The target is a REDY-like protein, HapK, from Atribacterota; the chain shown may be one domain of it. The binder is a nanobody, a single antibody domain that reaches its target mainly through three loops, CDR1, CDR2 and CDR3. Every structure and every binding effect described here is computed; none has been measured.

Target sequence: MKQMQVIINLFNLKPGADAEEFKKWSKKVDQRTAPSQKGVYSLKVVELKKNDKGVNYQFAEIIKVLSNEAWEEALKTDEMIEVVKQWGKWGDSSSLVSWYGDLF

Starting design: QVQLVESGGGLVQAGGTLKLSCAASGSFFPLLNMAWYRQAPGKQRELVASIEVSDSTNYADSVKGRFTISKDNAENTLYLRMNSLKPEDTAVYYCKAERGYYLPAGSYWGQGTQVTVSS

Predicted structure:
Amino acid sequence: MKQMQVIINLFNLKPGADAEEFKKWSKKVDQRTAPSQKGVYSLKVVELKKNDKGVNYQFAEIIKVLSNEAWEEALKTDEMIEVVKQWGKWGDSSSLVSWYGDLF
Amino acid sequence: QVQLVESGGGLVQAGGTLKLSCAASGSFFPLLNMAWYRQAPGKQRELVASIEVSDSTNYADSVKGRFTISKDNAENTLYLRMNSLKPEDTAVYYCKAERGYYLPAGSYWGQGTQVTVSS
């Protein structure tokens, strides 16, 4: 049986974006909607604190899924398309860095 | 895994209009961030216009008010309507797609379509 997979996203918000509004939306909408999809076990968002290396992102997102394929299918649902559109109110797409890995 | 095919280029007189199309296949179109770039002979490729998954758009200053980027998710097609064309708009126009938020990184380019604006 294949182990679960994890997606790790790092990103910033757009200049001037309301971080408190984003966090409220993320908790009530993004973090609830994604786990309701087939093959998506959890989506959690972490507000990152200062690190000692000077590489700064505001947020990390950790998505636990059955597989990359299951995640891509979840993203095709009307619900997830709407979530991605709403994220764009605050999220800076140009800042996004992603990893895809196996949970062991 | 994303294929992009541009069309609609050609020769047009200054002041004219063209509509470029970019047909996308191989990936889920509504989740792509998309853009038009152009490259004139001897110049670097430059951003013309972009449209995010959120439908947020951005334009180069040189084309604002004249060009309009849009997309049709049902047809998996990106468009660029170019009005009030100038000889300076002569270039090869390229469609670009990037996988958006929630997807693994990757970017894709079309082969380009020539736009020539005569005075």

Residues are numbered sequentially along each chain. The site on the target mixes helices, strands and loops. Leu75, Ile81, Val84, Trp87 and Leu96 offer nonpolar surface, Trp87 an aromatic one. Around them lie acidic residues (Asp30, Glu61, Glu72) and basic ones (Lys14, Lys76, Lys85, Lys89). A binder therefore meets greasy patches and charges of both signs close together. The starting design is the first working design, and each mutant is compared with the working design of its moment.

Mutant 1: position 30

P30W swaps a compact proline in CDR1 for the largest aromatic side chain. In the working design, Pro30 has no steady contact with the target, though Leu75, Lys76 and Ile81 lie nearby. Can a big ring find a place here?

Prediction: the mutant underperforms in silico, and the working design stays. Trp30 cannot be placed with confidence, so no clear new contact appears. Its bulk is probably hard to fit at this edge of the interface.

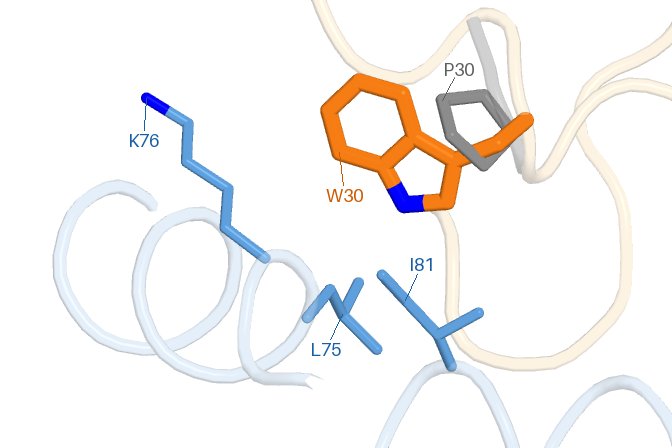
Close-up of P30W, with the old side chain in gray, the new one in orange and the target's Leu75, Lys76 and Ile81 in blue. Dashes in these pictures mark polar contacts in a single prediction; the discussion ignores those that don't recur across predictions.

Mutant 2: positions 52 and 56

E52Q/S56D changes two CDR2 residues. Glu52 forms a salt bridge with the target's Lys14, while Ser56 only grazes that lysine. What happens if the negative charge leaves one position and appears at the other?

Prediction: the change is harmless, with the score about level, and neither mutation is kept. Asp56 now makes the salt bridge with Lys14, and Gln52 hydrogen-bonds to the target's Ser93. Binder Leu31 loses its contact with Ile81. The likely reason for the tie is that Lys14 still has an acidic partner.

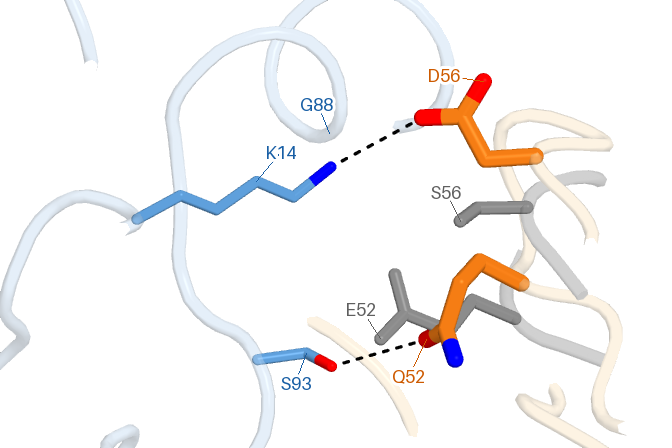
Close-up of E52Q/S56D beside the target's Lys14, Gly88 and Ser93.

Mutant 3: position 28

F28L trades an aromatic side chain in CDR1 for a smaller nonpolar one. Phe28 lies against the target's Lys76 and Ile81. Does the ring matter, or only the greasiness?

Prediction: the mutant scores about the same, so Phe28 stays. Leu28 keeps Lys76 but loses Ile81. Elsewhere, binder Ser27 gains a hydrogen bond and packing with Lys76, and Tyr101 gains a hydrogen bond to Asp30. These gains may offset the smaller side chain.

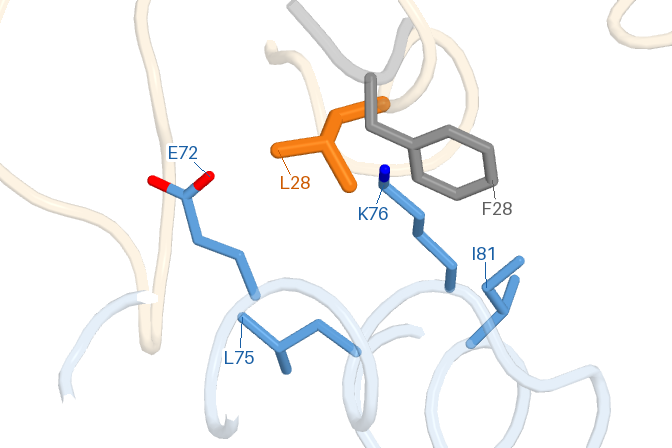
Close-up of F28L near the target's Glu72, Leu75, Lys76 and Ile81.

Mutant 4: position 101

Y101H works in CDR3. Tyr101 hydrogen-bonds to the target's Glu61 and Trp87 and packs against Trp87 and Leu96. Can histidine, a smaller ring that is also polar, stand in?

Prediction: there is no real difference by the score, and Tyr101 stays. His101 keeps the hydrogen bond to Glu61 and the packing on Trp87 and Leu96, and adds contacts with Asn9 and Phe11. Both side chains combine a ring with a polar group, which probably explains the tie.

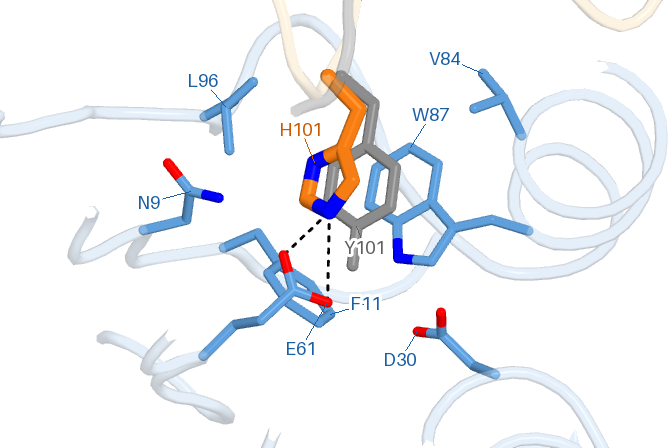
Close-up of Y101H among the target's Asn9, Phe11, Asp30, Glu61, Val84, Trp87 and Leu96.

Mutant 5: positions 32 and 54

L32Y/S54N pairs a CDR1 mutation with a CDR2 mutation. Leu32 has no steady target contact; Ser54 packs against the target's Gly88. Is a longer polar side chain at 54, alongside a tyrosine at 32, an advantage?

Prediction: the mutant is far superior by the score, and both mutations are carried forward. Asn54 now packs on Lys85 and Gly88, and its side chain hydrogen-bonds to the backbone of Gly88. Tyr32 still touches nothing steadily. Phe28 moves from Ile81 to Glu72 and Leu75, Asn33 gains a hydrogen bond to Ser93, and Arg99 gives up a salt bridge with Glu72. Asparagine's extra reach and polarity plausibly help, but the two mutations came together and their shares cannot be separated.

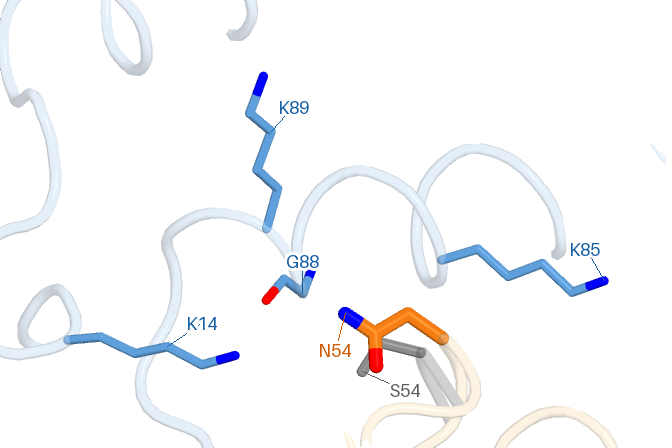
Close-up of S54N beside the target's Lys14, Lys85, Gly88 and Lys89.

Mutant 6: position 28 again

F28L returns in the new working design, where Phe28 packs on the target's Glu72, Leu75 and Lys76. Does the new setting change the answer?

Prediction: once more the mutation is neutral, and Phe28 remains. Leu28 holds Leu75 and Lys76 but lets go of Glu72, while binder Pro30 picks up Ile81. A nonpolar side chain seems to be enough here, with or without a ring.

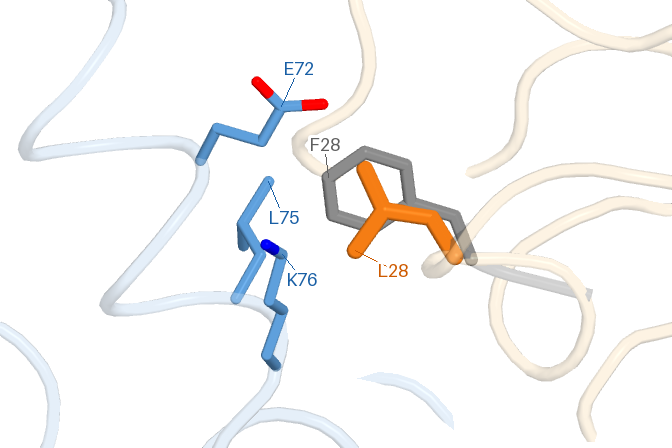
Close-up of F28L near the target's Glu72, Leu75 and Lys76.

Mutant 7: position 101, without the hydroxyl

Y101F removes a single polar group. In the current working design, Tyr101 hydrogen-bonds to the target's Asp30 and Glu61 and packs on both, as well as on Val84 and Trp87. How much does the hydroxyl matter?

Prediction: the modelled interface deteriorates, and Tyr101 is retained. Phe101 packs on Asn9, Phe11, Glu61, Trp87 and Leu96, but has no hydrogen bond to either acid. Tyr102 gains one to Glu61, evidently not enough to compensate. Phenylalanine cannot satisfy the acidic residues, which is the probable cause.

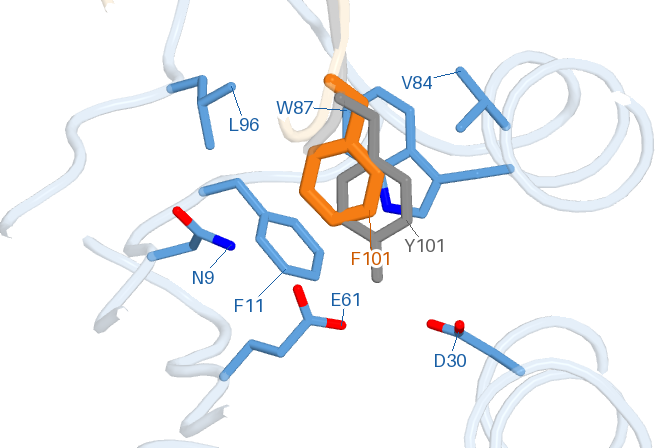
Close-up of Y101F among the target's Asn9, Phe11, Asp30, Glu61, Val84, Trp87 and Leu96.

Mutant 8: positions 99 and 101

R99Y/Y101S alters two CDR3 residues. Arg99 packs on the target's Leu96 and hydrogen-bonds to that residue's backbone and to Ser98. Tyr101 has the contacts just described. Can a tyrosine at 99 cover for a small serine at 101?

Prediction: this mutant is predicted to bind much more weakly, and neither mutation is kept. Tyr99 finds no steady contact, and Ser101 retains only Trp87. Losing a long polar side chain and a large ring together likely empties this part of the interface, though the blame cannot be divided.

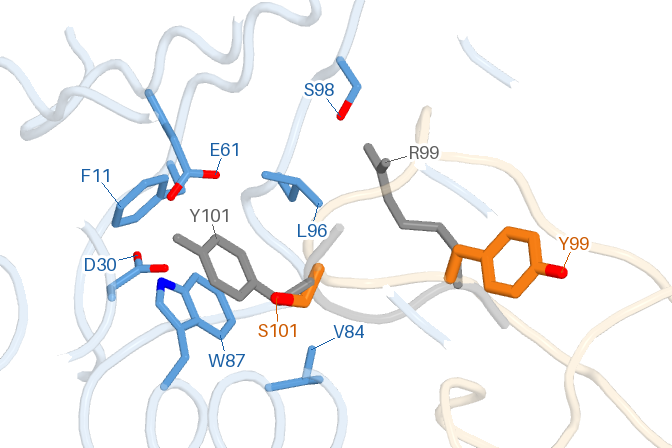
Close-up of R99Y/Y101S near the target's Phe11, Asp30, Glu61, Val84, Trp87, Leu96 and Ser98.

Mutant 9: position 104

P104W enlarges a CDR3 residue that packs against the target's Tyr100. Would a broad aromatic side chain make more of that neighbor?

Prediction: the mutation is harmful, and Pro104 stays. Trp104 does keep Tyr100 and adds Asn68, but Phe28, far away in CDR1, trades Glu72 and Leu75 for Ile81. The local contacts do not explain the loss; the tryptophan's size may disturb the fit.

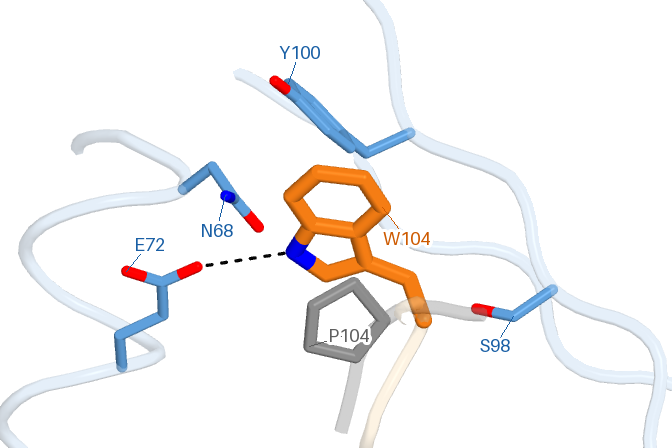
Close-up of P104W beside the target's Asn68, Glu72, Ser98 and Tyr100.

Mutant 10: position 101, with a positive charge

Y101K replaces the ring with a long, charged chain. Tyr101 still hydrogen-bonds to the target's Asp30 and Glu61 and packs around them. With two acids so near, is a lysine better suited?

Prediction: the mutant is inferior by the score, and the working design is unchanged. Lys101 does form a salt bridge with Glu61 and packs on Phe11, Trp87 and Leu96, but the contacts with Asp30 and Val84 are gone. Charge alone apparently does not replace an aromatic ring that is also polar.

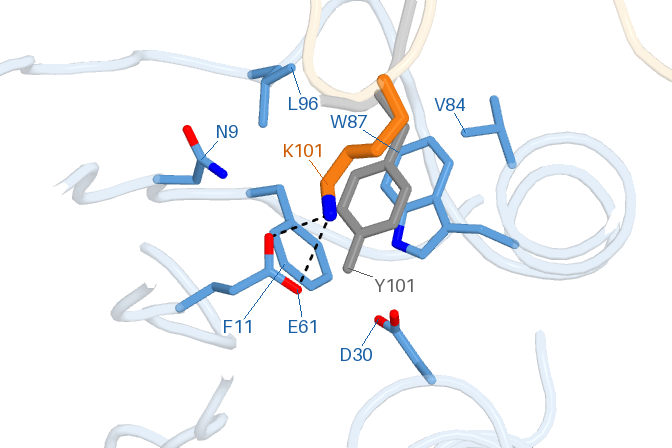
Close-up of Y101K among the target's Asn9, Phe11, Asp30, Glu61, Val84, Trp87 and Leu96.

Mutant 11: position 101, with no side chain

Y101G strips away everything that touches the target's Asp30, Glu61, Val84 and Trp87. Can the neighbors make up for it?

Prediction: they cannot; the mutant is predicted to bind more weakly, and Tyr101 stays. Gly101 merely grazes Val84, Trp87 and Ser93. Tyr102 gains a hydrogen bond to Glu61 but loses Leu43 and Val83, and Asn54 no longer packs on Gly88. Glycine has neither ring nor polar group to offer, a likely reason for the drop.

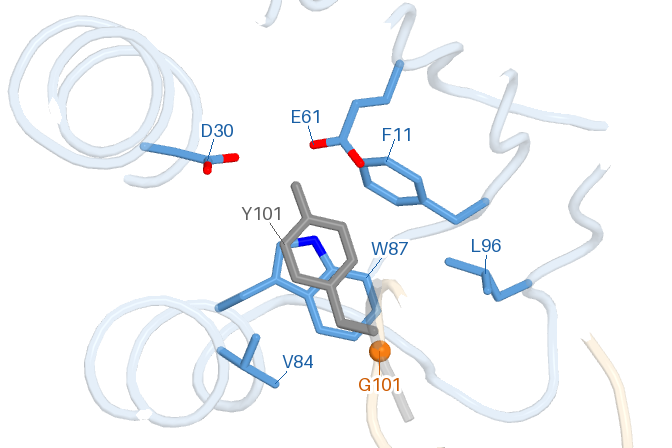
Close-up of Y101G near the target's Phe11, Asp30, Glu61, Val84, Trp87 and Leu96.

Mutant 12: position 102

Y102L turns to the next CDR3 residue. Tyr102 hydrogen-bonds to the target's Asp30, packs on Leu43, Ile63, Trp71, Leu75, Met80, Val83 and Val84, and makes a backbone hydrogen bond to Trp71. What does a smaller, wholly nonpolar side chain do here?

Prediction: the mutant outperforms the working design in silico, and Leu102 is carried forward. The backbone hydrogen bond to Trp71 survives, as does packing on Trp71, Leu75 and Val84; the other contacts go. A shorter contact list does not itself explain a gain. Perhaps leucine suits these nonpolar surroundings better because it buries no hydroxyl.

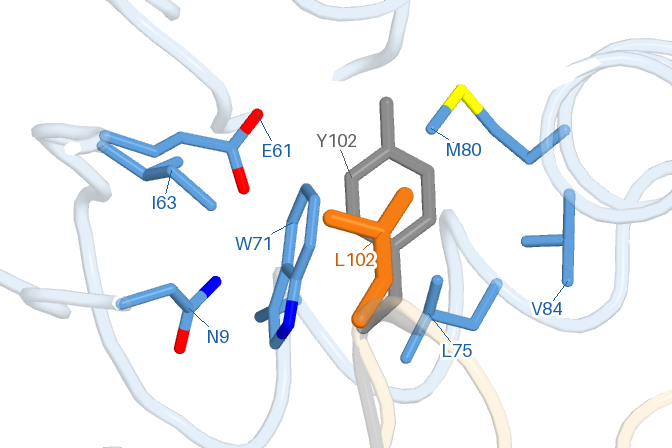
Close-up of Y102L among the target's Asn9, Glu61, Ile63, Trp71, Leu75, Met80 and Val84.

Mutant 13: positions 54 and 102

N54D/L102Y puts a negative charge in CDR2 and returns position 102 to tyrosine. Asn54 packs on the target's Lys85 and Gly88 and hydrogen-bonds to the backbone of Gly88; Leu102 has the contacts just given. Could an acid near Lys85 pay off?

Prediction: the mutant is far inferior, and both mutations are dropped. Tyr102 recovers its wide set of contacts, including Asp30, but Asp54 only skims Lys85 and loses Gly88. The return to tyrosine would be expected to cost something by itself; the larger drop suggests that Asp54 hurts too, perhaps because it lacks asparagine's amide.

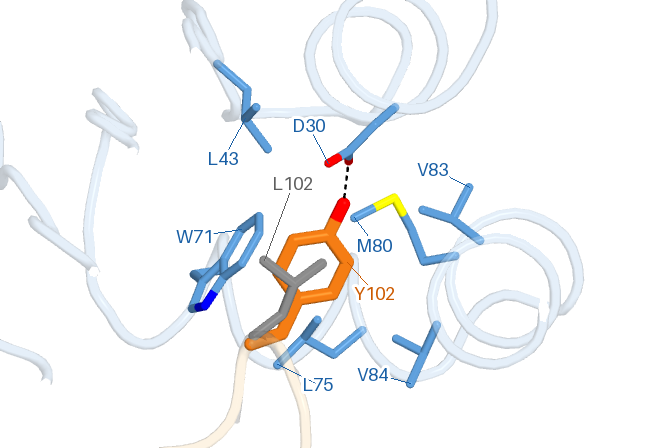
Close-up of L102Y near the target's Asp30, Leu43, Trp71, Leu75, Met80, Val83 and Val84.

Mutant 14: positions 33 and 102

N33V/L102E makes one residue nonpolar and another acidic. Asn33, in CDR1, hydrogen-bonds to the target's Ser93; Leu102 packs on Trp71, Leu75 and Val84. How does the site take this exchange?

Prediction: the modelled interface deteriorates, and the working design holds. Val33 just brushes Ser93. Glu102 keeps Leu102's contacts and adds a hydrogen bond to Asn9, but sits close to Asp30 and Glu61. Repulsion between like charges is a probable factor, though the lost hydrogen bond at 33 may contribute.

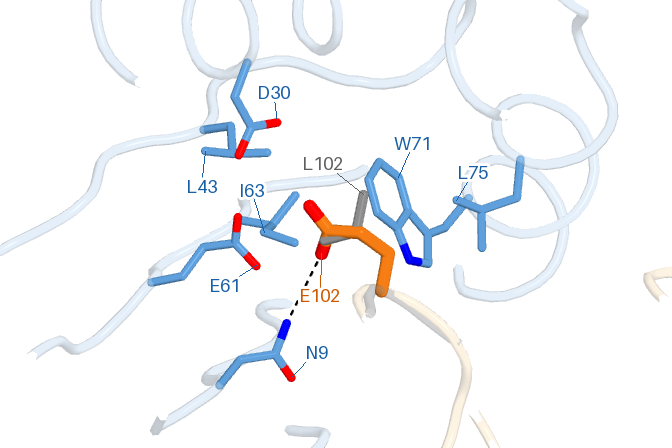
Close-up of L102E among the target's Asn9, Asp30, Leu43, Glu61, Ile63, Trp71 and Leu75.

Mutant 15: positions 33 and 101

N33Y/Y101L enlarges the CDR1 residue that hydrogen-bonds to the target's Ser93, and makes position 101 purely nonpolar. Leucine works at 102; does it also work next door?

Prediction: the mutant is predicted to bind far more weakly, and neither mutation stays. Neither new side chain can be placed reliably. Leu101 lacks both the ring and the hydroxyl of tyrosine, a likely part of the problem, but the effect of Tyr33 cannot be separated from it.

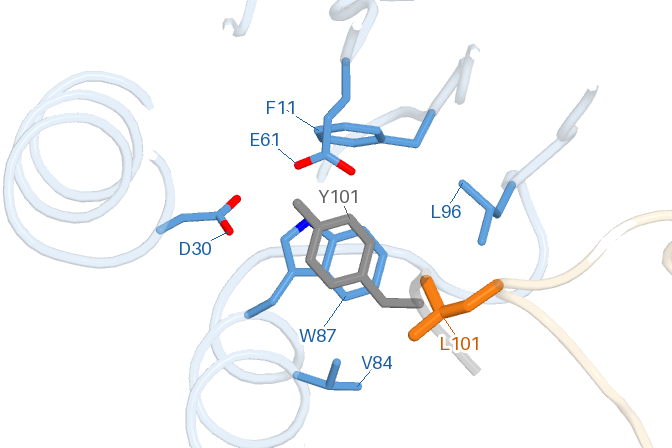
Close-up of Y101L near the target's Phe11, Asp30, Glu61, Val84, Trp87 and Leu96.

Mutant 16: position 105

A105P changes a small CDR3 residue that has no steady target contact, right beside Pro104. Does a second proline help or hinder?

Prediction: the mutation is helpful, and Pro105 joins the working design. It now packs on the target's Ser98. Proline's larger nonpolar surface probably lets it reach what alanine could not.

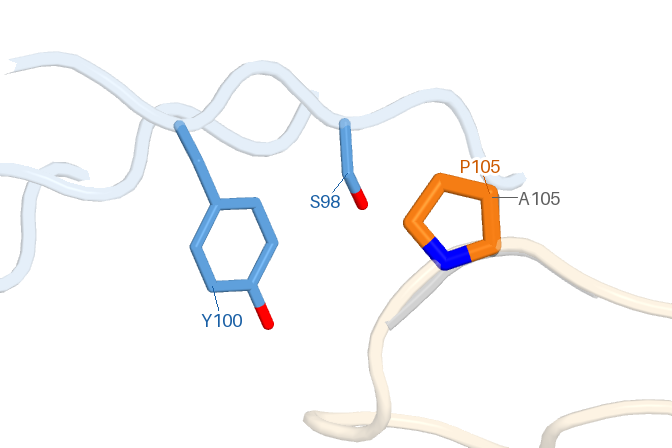
Close-up of A105P beside the target's Ser98 and Tyr100.

The best design

This last mutant is the best overall, and is predicted to be far superior to the starting design. It carries L32Y, S54N, Y102L and A105P.

Final design: QVQLVESGGGLVQAGGTLKLSCAASGSFFPLYNMAWYRQAPGKQRELVASIEVNDSTNYADSVKGRFTISKDNAENTLYLRMNSLKPEDTAVYYCKAERGYLLPPGSYWGQGTQVTVSS

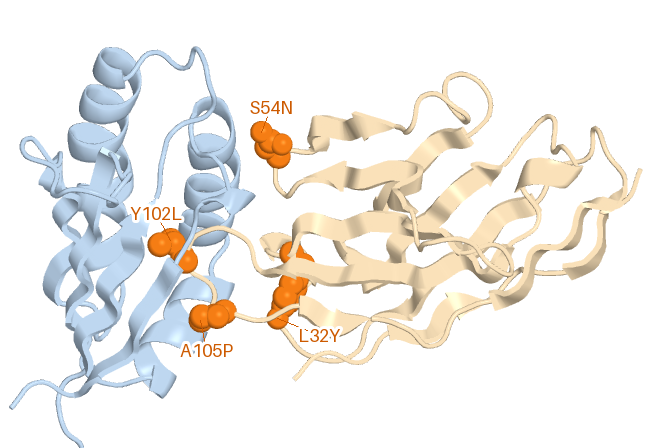
The whole final complex, with the target in pale blue, the binder in pale orange and the side chains that differ from the start as orange spheres.

What this target wants from a binder

The predictions favor a CDR3 that carries much of the interface. Position 101 wants an aromatic ring with a polar group, to meet Trp87 as well as the acids Asp30 and Glu61. Tyrosine serves best; histidine matched it only in the starting design, while phenylalanine, lysine and glycine all fell short. Position 102 favors leucine against Trp71, Leu75 and Val84, and an acid there is best avoided. Arg99 is worth keeping for Leu96 and Ser98, though it was tested only alongside a change at 101. Prolines suit 104 and 105, and a tryptophan at 104 does not.

In CDR2, asparagine at 54 appears to suit Gly88 and Lys85, though it was never tested alone, and an acid near 52 or 56 answers Lys14. In CDR1, position 28 needs only a nonpolar side chain, Asn33 is probably worth keeping for Ser93, and bulk at 30 should be avoided.